# A nanobody against a bacterial plasmid stabilization protein

The surface our binder covers has a short strand at the target's N-terminus, two helices, and the loop that joins them. Leucines and isoleucines give it a greasy middle, with polar and charged side chains around the rim. The target is a bacterial plasmid stabilization protein, and the binder is a nanobody.

Here is the target: MNIRLLEPAQTELDGAIEWYASQAPGLGQAFLLETLKTLKLISQFPNAWHPLSPTLRRCRLNRFPYSIIYSADESDLLVIAVAHQHRKPQYWKNRVQAR

And here is the starting nanobody: QVQLQESGGGLVQAGGSLRLSCAASGNTDGIYLNGWYRQAPGKERELVASIYSSGIIDYADSVKGRFTISRDNAKNTVYLQMNSLKPEDTAVYYCAAVGPPTASVTLPAEELGYYWGQGTQVTVSS

Here is the predicted structure of the unmutated complex.
């Protein structure tokens, strides 16, 4: 399965990594690795995670208060958001545009 | 795929200096984070220093002020300058690289994770 991020999701990932990196040695790295592990898990079981809509799902990171908001088909995984749990519900919904 | 090759290790007396190099080859455009790790006999592998594409640098507390990580993007090479070496710095040093998928870099799931070098021995005699 081929994995890509929307630009706003990339901004969120980079910002989270930088924030954790500033908090303690190795913590930004731990966040990045947990994110990659979560993306692998989604790729193996794309329909196992909490549905948000007919096309979107959420998978929570195990050790950090973040979730991956994504859409997937048979070959492609698109990350819509790397969402902190305290953000407004569905703040990312306008990132998914029709057609 | 990224391949990493360390060099610059060796035997040095306490108080001395060494400079490690890590040359990257292959598809290096997606590398986001480079790091140096070390593993002493009987211990777990530990982070020594890391440098992000953003320029943020992390050091382990045990090496702050003595070690400096740097990167030359034109050569795809990461350096670890080690000064004021102590016997407790004796270890195999590994370089590592990782790049997540991005908006412009699509990765297959099987390519996610760290790439590791083979390691280079650093021995500091008292």
């Amino acid at each position: 399965m081929n994995i890509r991020l929307l630009e706003p999701a990339q901004t969120e990932l980079d910002g989270a990594i930088e924030w954790y990196a500033s908090q303690a040695p190795g913590l930004g790295q731990a966040f990045l690795l947990e994110t990659l592990k979560t993306l692998k898990l989604i790729s193996q079981f794309p329909n196992a995670w909490h549905p948000l809509s007919p096309t979107l799902r959420r998978c929570r990171l195990n050790r950090f208060p973040y979730s991956i908001i994504y859409s997937a088909d048979e070959s492609d995984l698109l990350v819509i958001a790397v969402a902190h749990q305290h953000r407004k519900p569905q703040y990312w919904k306008n990132r998914v545009q029709a057609r | 795929q990224v391949q990493l090759q360390e060099s610059g290790g060796g035997l040095v007396q306490a108080g001395g200096s060494l400079r490690l190099s890590c040359a990257a080859s292959g598809n290096t455009d997606g590398i986001y984070l480079n790091g140096w790790y070390r593993q002493a006999p009987g211990k777990e592998r530990e982070l020594v220093a890391s440098i992000y594409s953003s320029g943020i640098i992390d050091y382990a507390d045990s090496v702050k002020g003595r070690f400096t990580i740097s990167r030359d993007n034109a050569k795809n090479t990461v350096y670890l300058q080690m000064n004021s070496l102590k016997p407790e710095d004796t270890a195999v040093y590994y370089c590592a690289a990782v790049g997540p998928p991005t908006a412009s870099v699509t990765l297959p799931a099987e390519e996610l994770g760290y790439y590791w070098g083979q390691g280079t021995q650093v021995t500091v005699s008292s």

Residues are numbered straight along each chain, with no antibody numbering scheme. Every structure you meet here, and every effect on binding, comes from computation rather than experiment.

At the start, the binder's CDR3 makes backbone hydrogen bonds with the target's Met1, Ile3 and Leu5, and reaches over to both helices. CDR1 and CDR2 cover the target's Asp14, Ile17, Ala21 and Gln29. Each candidate carries one or more swaps and is compared with the baseline, the best design so far.

## Ala103Lys

As a variant of the baseline, Ala103Lys is predicted to be a much weaker binder. Ala103, in CDR3, rests against the target's Glu7 and hydrogen-bonds through its backbone to the target's Gln10. Lysine keeps both and adds a salt bridge to Glu7, so the contacts don't explain the loss. Perhaps an exposed ion pair repays too little for pinning down a long, flexible side chain.

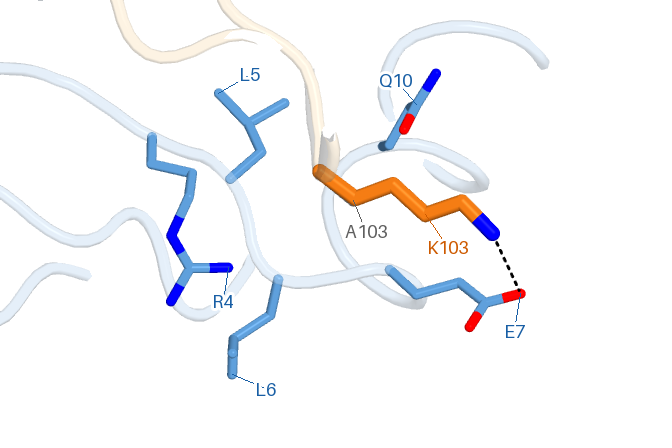
Ala103Lys beside the target's Glu7 and Gln10, with the old side chain gray, the new one orange and target residues blue. The close-ups each come from a single predicted structure, whose polar contacts are dashed; the text goes by what most predictions agree on, which may be fewer bonds.

## Ala109Phe

Now we look at Ala109Phe, and the predicted call is sharply reduced binding. The binder's Ala109 makes a backbone-to-backbone hydrogen bond with the target's Met1. With phenylalanine, the complex cannot be placed reliably, so we have no new contacts to read. A large ring may simply not fit where the backbones come so close.

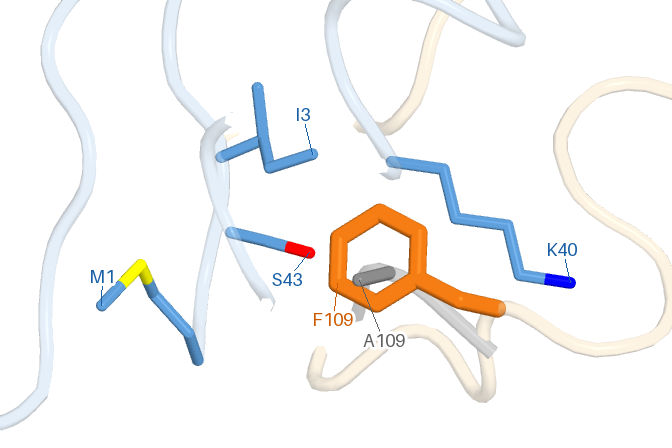
Ala109Phe with the target's Met1, Ile3, Lys40 and Ser43.

## Val98Leu/Thr102Ile

From what the model says, Val98Leu/Thr102Ile likely diminishes binding a great deal. Both swaps are in CDR3. Val98 only grazes the target's Leu32 and Leu36, and leucine settles more firmly against Leu32. But isoleucine loses Thr102's backbone hydrogen bond to the target's Leu5 and hardly reaches the target's Gln10. The broken strand pairing is a plausible cause, though we cannot separate the swaps.

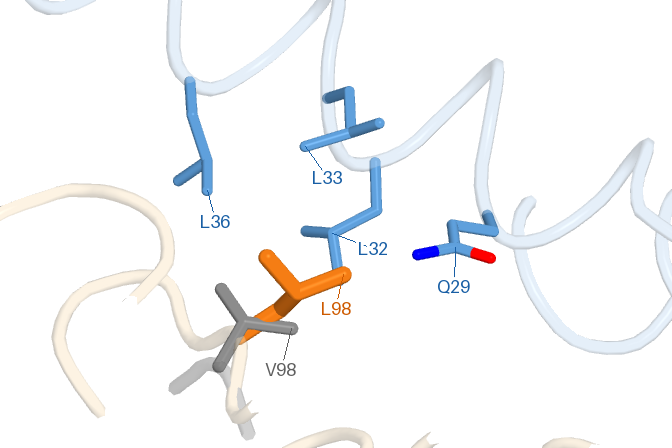
Val98Leu with the target's Gln29, Leu32, Leu33 and Leu36.

## Tyr52Arg

Judged against the baseline, Tyr52Arg confers greatly diminished binding in the prediction. Tyr52, in CDR2, lays its ring against the target's Ile17 and Ala21 and hydrogen-bonds to the backbone of the target's Gln29. Arginine finds no lasting contact. The whole pose shifts, and the binder's Tyr32 leaves the target's Asp14 and Ile17. A flexible, charged chain seems a poor substitute for a ring on this nonpolar patch.

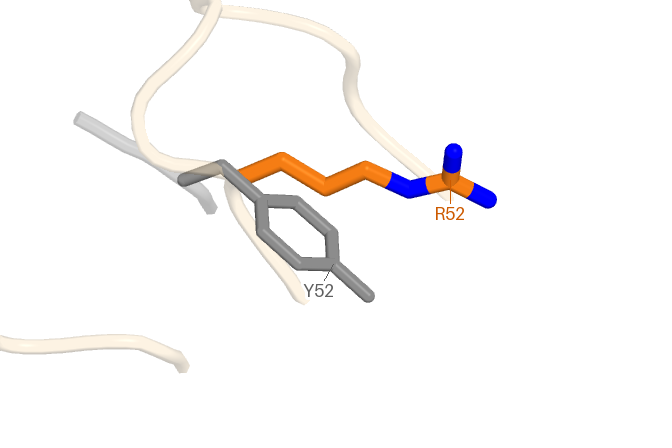
Tyr52Arg, with the old binder laid onto the new pose and no target residue near enough to draw.

## Tyr52Thr

Predicted affinity following Tyr52Thr, with the baseline as reference, decreases steeply. No trustworthy pose emerges. Threonine offers a hydroxyl, as tyrosine does, but it is probably too short to cover the target's Ile17 and Ala21 or reach the backbone of its Gln29.

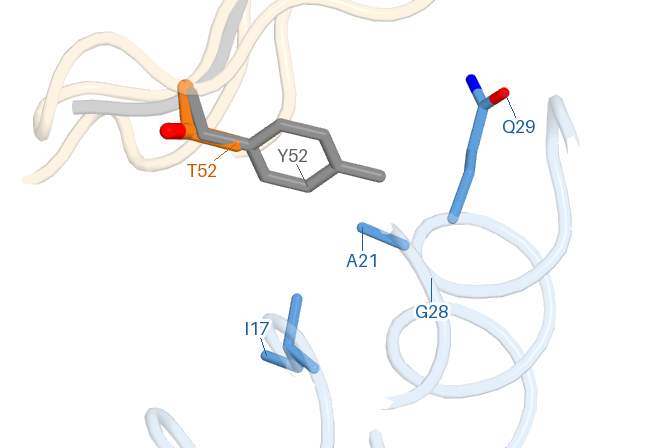
Tyr52Thr laid onto the earlier design's pose, with the target's Ile17, Ala21, Gly28 and Gln29.

## Val105Phe

Val105Phe is expected to be a weaker binder than the baseline. Val105, in CDR3, merely brushes the target's Ile3, and phenylalanine does no more, so the extra bulk buys no packing. Elsewhere, the binder's Tyr32 loses contact with the target's Asp14, but the local contacts offer little explanation for the decline.

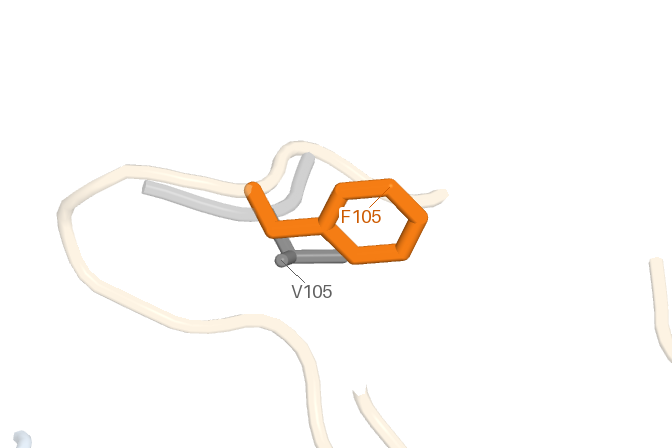
Val105Phe, with no target residue close enough to draw.

## Tyr52Asn/Pro101Leu

For Tyr52Asn/Pro101Leu, the predicted call is a large drop in binding. The pair removes the CDR2 ring along with a CDR3 proline that nestles against the target's Ile3, Leu5 and Leu39. The resulting pose is too uncertain to interpret. Asparagine is short and polar, like the threonine we just saw, while leucine gives up proline's restraint on the loop. Either could contribute.

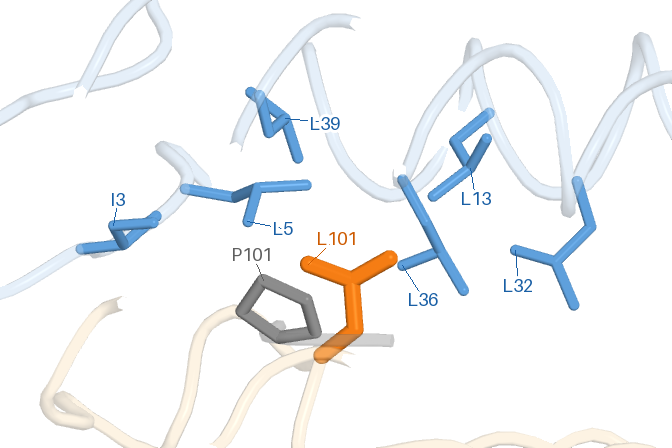
Pro101Leu among the target's Ile3, Leu5, Leu13, Leu32, Leu36 and Leu39.

## Leu33Thr

The model says Leu33Thr likely weakens binding severely. The binder's Leu33, in CDR1, leans against the target's Gln29, whereas threonine only skims Gln29 and the target's Leu32. The binder's neighboring residues also change partners: Tyr37 loses its hydrogen bond to Gln29, Ser50 gains one, and Tyr114 stops packing against it. I infer that leucine's bulk helps seat this glutamine among the surrounding binder residues.

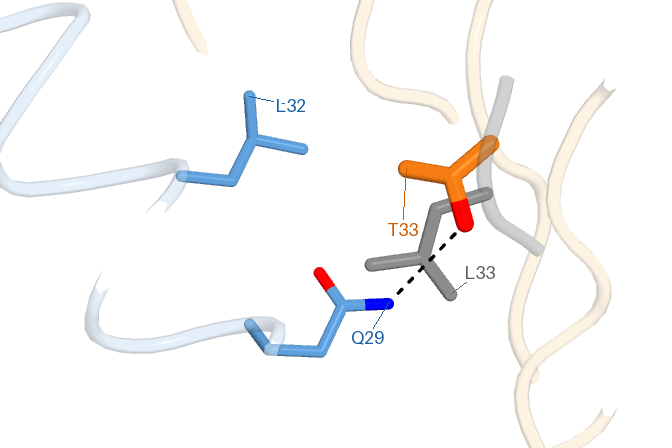
Leu33Thr with the target's Gln29 and Leu32.

## Tyr52Trp/Thr106Gln

Against the baseline, Tyr52Trp/Thr106Gln confers far poorer modelled binding. Tryptophan abandons the target's Ile17 and Ala21 for its Gln29 and Leu33, and the pose shifts much as it does with arginine. In CDR3, glutamine keeps Thr106's contact with the target's Asn2 and also reaches Arg4. The shift suggests that tryptophan is too large for the tyrosine site, although this pair does not isolate it.

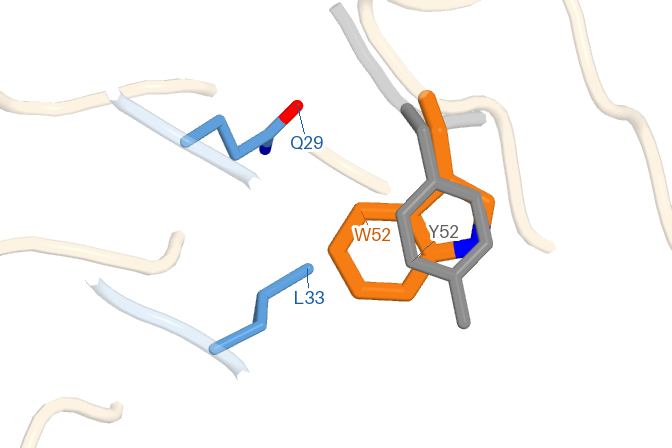
Tyr52Trp, with the old binder laid onto the new pose, beside the target's Gln29 and Leu33.

## Tyr52Phe/Leu112Met

Computed affinity following Tyr52Phe/Leu112Met is roughly maintained, and the baseline stays. Phenylalanine loses tyrosine's hydrogen bond but still covers the target's Ile17, now touching its Gly28 and Gln29 too. In CDR3, methionine keeps Leu112's contacts with the target's Ile3 and Lys40 and trades Leu36 for Leu39. Ring size and shape seem to matter more at position 52 than the hydroxyl, though the two swaps could be offsetting each other.

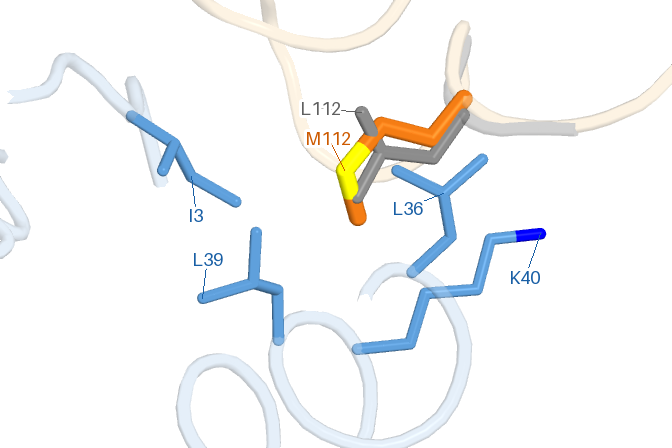
Leu112Met with the target's Ile3, Leu36, Leu39 and Lys40.

## Tyr114Glu

As a variant of the baseline, Tyr114Glu is a stronger predicted binder, and we carry it forward. Tyr114, late in CDR3, hydrogen-bonds to the target's Gln29 and lies against both Gln29 and Leu33. Glutamate keeps the hydrogen bond and the Leu33 contact, while the binder's Val98 now meets the target's Leu33 too. A carboxylate is a good partner for a glutamine amide, and removing the ring may let the loop sit closer.

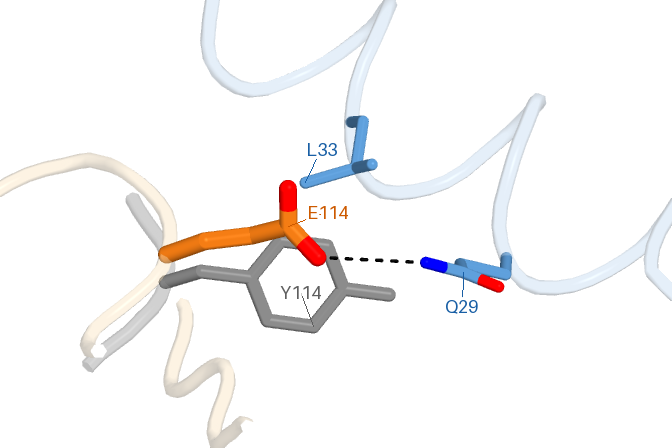
Tyr114Glu with the target's Gln29 and Leu33.

## Leu112Met

Taking Leu112Met by itself on the new baseline, the predicted call is reduced binding. Here the binder's Leu112 contacts the target's Ile3, Leu39 and Lys40, with a backbone hydrogen bond to Lys40. Methionine keeps all of that and adds the target's Leu36. The contacts don't account for the decline, though methionine's greater flexibility may carry a cost.

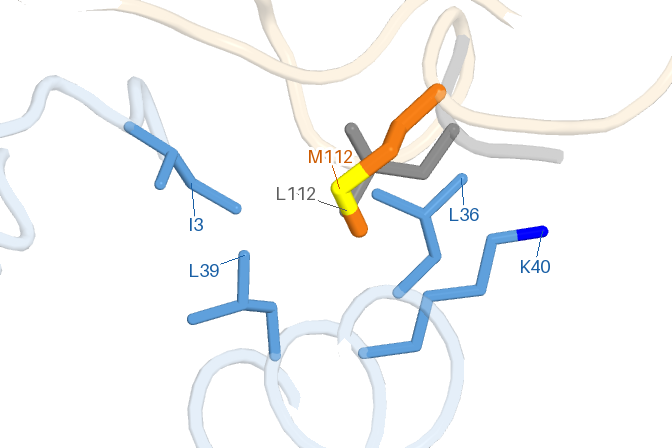
Leu112Met beside the target's Ile3, Leu36, Leu39 and Lys40.

## Gly99Leu

From what the model says, Gly99Leu likely enhances binding, so it joins Tyr114Glu in the baseline. Gly99, in CDR3, has no consistent target contact, and leucine only just reaches the target's Leu36. That seems too little to explain the gain. Further along the loop, however, the binder's Ala103, Thr106 and Ala109 pick up the target's Gln10, Arg4 and Ile3, respectively, while Pro100 lets go of the target's Leu13. Replacing a flexible glycine may steady CDR3 in a useful shape.

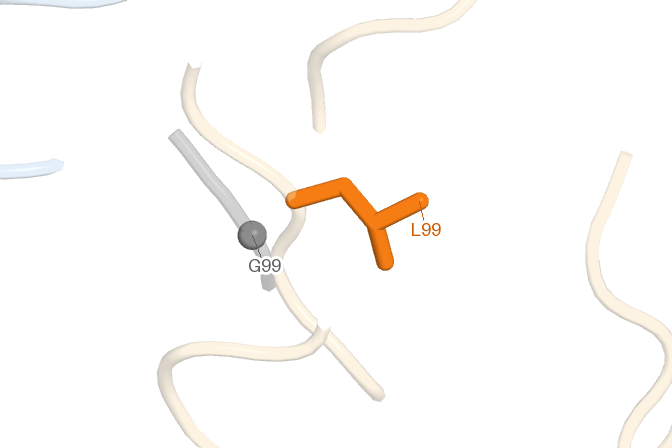
Gly99Leu, with no target residue near enough to appear.

## Pro101Ser

Judged against this baseline, Pro101Ser confers diminished predicted binding. The binder's proline touches the target's Ile3, Leu5 and Leu39. Serine stays against Ile3 and hydrogen-bonds to its backbone, but loses both leucines. The new bond apparently cannot make up for the nonpolar contact and loop rigidity that proline supplies.

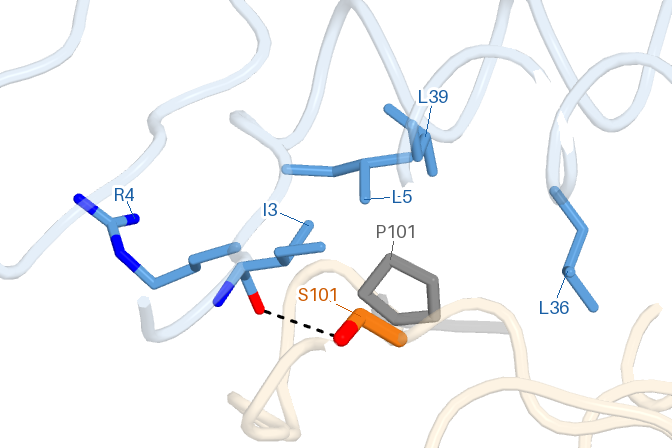
Pro101Ser with the target's Ile3, Arg4, Leu5, Leu36 and Leu39.

## Thr102Met

Modelled affinity following Thr102Met decreases relative to the baseline. Methionine preserves the binder's backbone hydrogen bond to the target's Leu5 but loses threonine's contact with the target's Gln10. Further away, the binder's Tyr32 loses a hydrogen bond to the target's Asp14. Isoleucine also draws back from Gln10 in the earlier pair, so a small, polar side chain probably suits this spot.

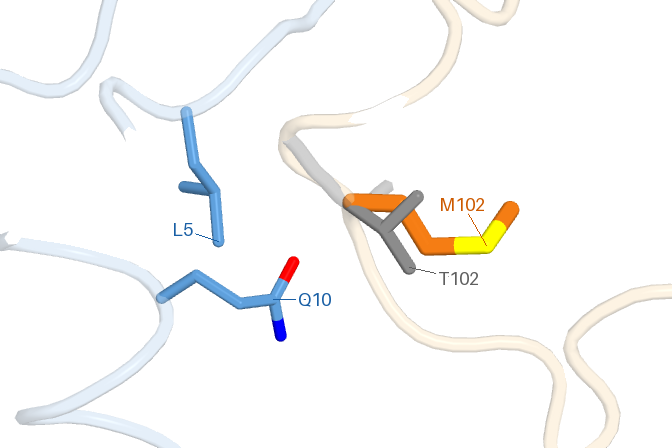
Thr102Met with the target's Leu5 and Gln10.

## Pro100Phe/Leu112Met

Pro100Phe/Leu112Met is predicted to be a stronger binder, and both swaps enter the baseline. Pro100, in CDR3, touches the target's Leu32 and Leu36. Phenylalanine keeps those and extends to the target's Leu13, Thr35 and Leu39, spanning the hydrophobic surface between the helices. Met112 adds the target's Leu36 and Leu39 to the Ile3 and Lys40 contacts that leucine makes here. Since methionine alone fares worse on an earlier baseline, the ring is the tempting explanation. But Pro100Phe is never tried alone, so the gain belongs to the pair.

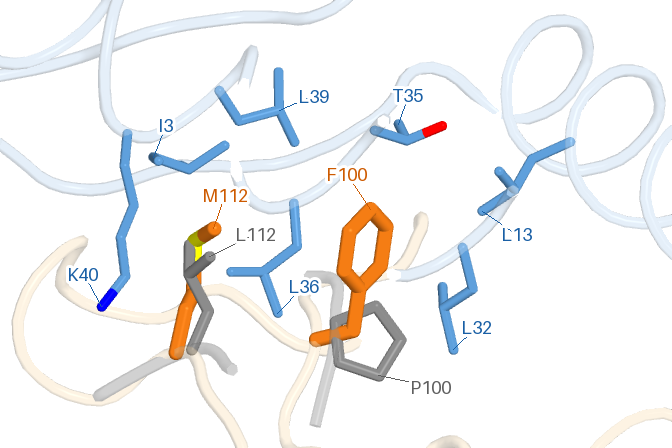
Pro100Phe/Leu112Met with the target's Ile3, Leu13, Leu32, Thr35, Leu36, Leu39 and Lys40.

## Thr106Asn

For Thr106Asn, the predicted call is essentially no change in binding, and we keep threonine. The binder's Thr106 rests against Asn2 on the target's strand. Asparagine instead touches the target's Arg4 and hydrogen-bonds to the backbone of Ile3. It looks like an even trade, perhaps because water competes for that bond.

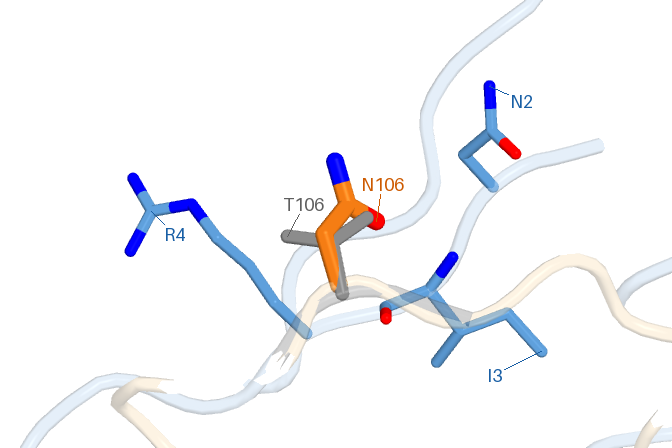
Thr106Asn with the target's Asn2, Ile3 and Arg4.

## Thr106Ile

The model says Thr106Ile likely has little effect on binding, so again the baseline stands. Isoleucine keeps the contact with the target's Asn2 and adds its Arg4. With polar and nonpolar replacements faring alike, this side chain seems to contribute little.

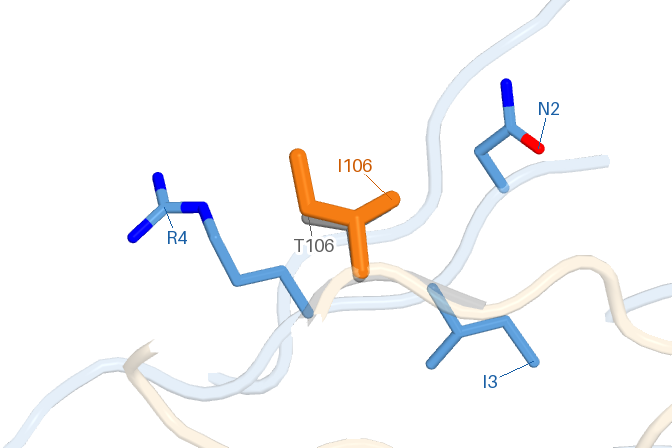
Thr106Ile with the target's Asn2, Ile3 and Arg4.

## What this target wants from a binder

The best design overall carries Gly99Leu/Pro100Phe/Leu112Met/Tyr114Glu, all in CDR3. It is predicted to bind far better than the starting nanobody, with a confidently modelled interface.

Here is its sequence: QVQLQESGGGLVQAGGSLRLSCAASGNTDGIYLNGWYRQAPGKERELVASIYSSGIIDYADSVKGRFTISRDNAKNTVYLQMNSLKPEDTAVYYCAAVLFPTASVTLPAEEMGEYWGQGTQVTVSS

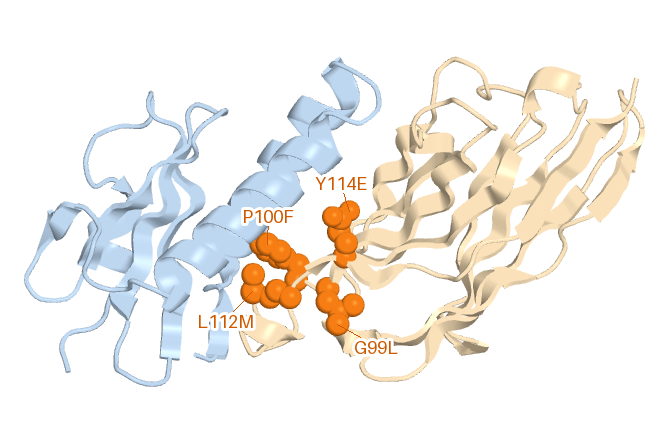
The whole final complex, with the target pale blue, the binder pale orange and the side chains that differ from the start as orange spheres.

The predictions favor a CDR3 that follows the target's N-terminal strand, with the binder's Thr102, Leu107 and Ala109 bonding backbone to backbone with the target's Leu5, Ile3 and Met1. Along this stretch they prefer proline at 101, threonine at 102, alanine at 103 and 109, and valine over phenylalanine at 105. Position 106 accepts threonine, asparagine or isoleucine.

Over the target's Leu13, Leu32, Leu36 and Leu39, they favor hydrophobic coverage, supplied by the binder's Phe100 and Met112 together. Next door, leucine is preferred to glycine at 99, perhaps for its effect on the loop.

Around the target's Ile17 and Gln29, they favor a tyrosine-sized ring at binder position 52 and leucine at 33, with the binder's Tyr37 hydrogen-bonding to Gln29. Glutamate is preferred to tyrosine at 114, although in the final complex it keeps only its contact with the target's Leu33.

What they discourage is a short, charged or oversized residue at 52, extra bulk at the small positions along the strand, and trading nonpolar packing for a polar side chain at 33 or 101. An added salt bridge or hydrogen bond does not by itself make a better predicted binder for this target.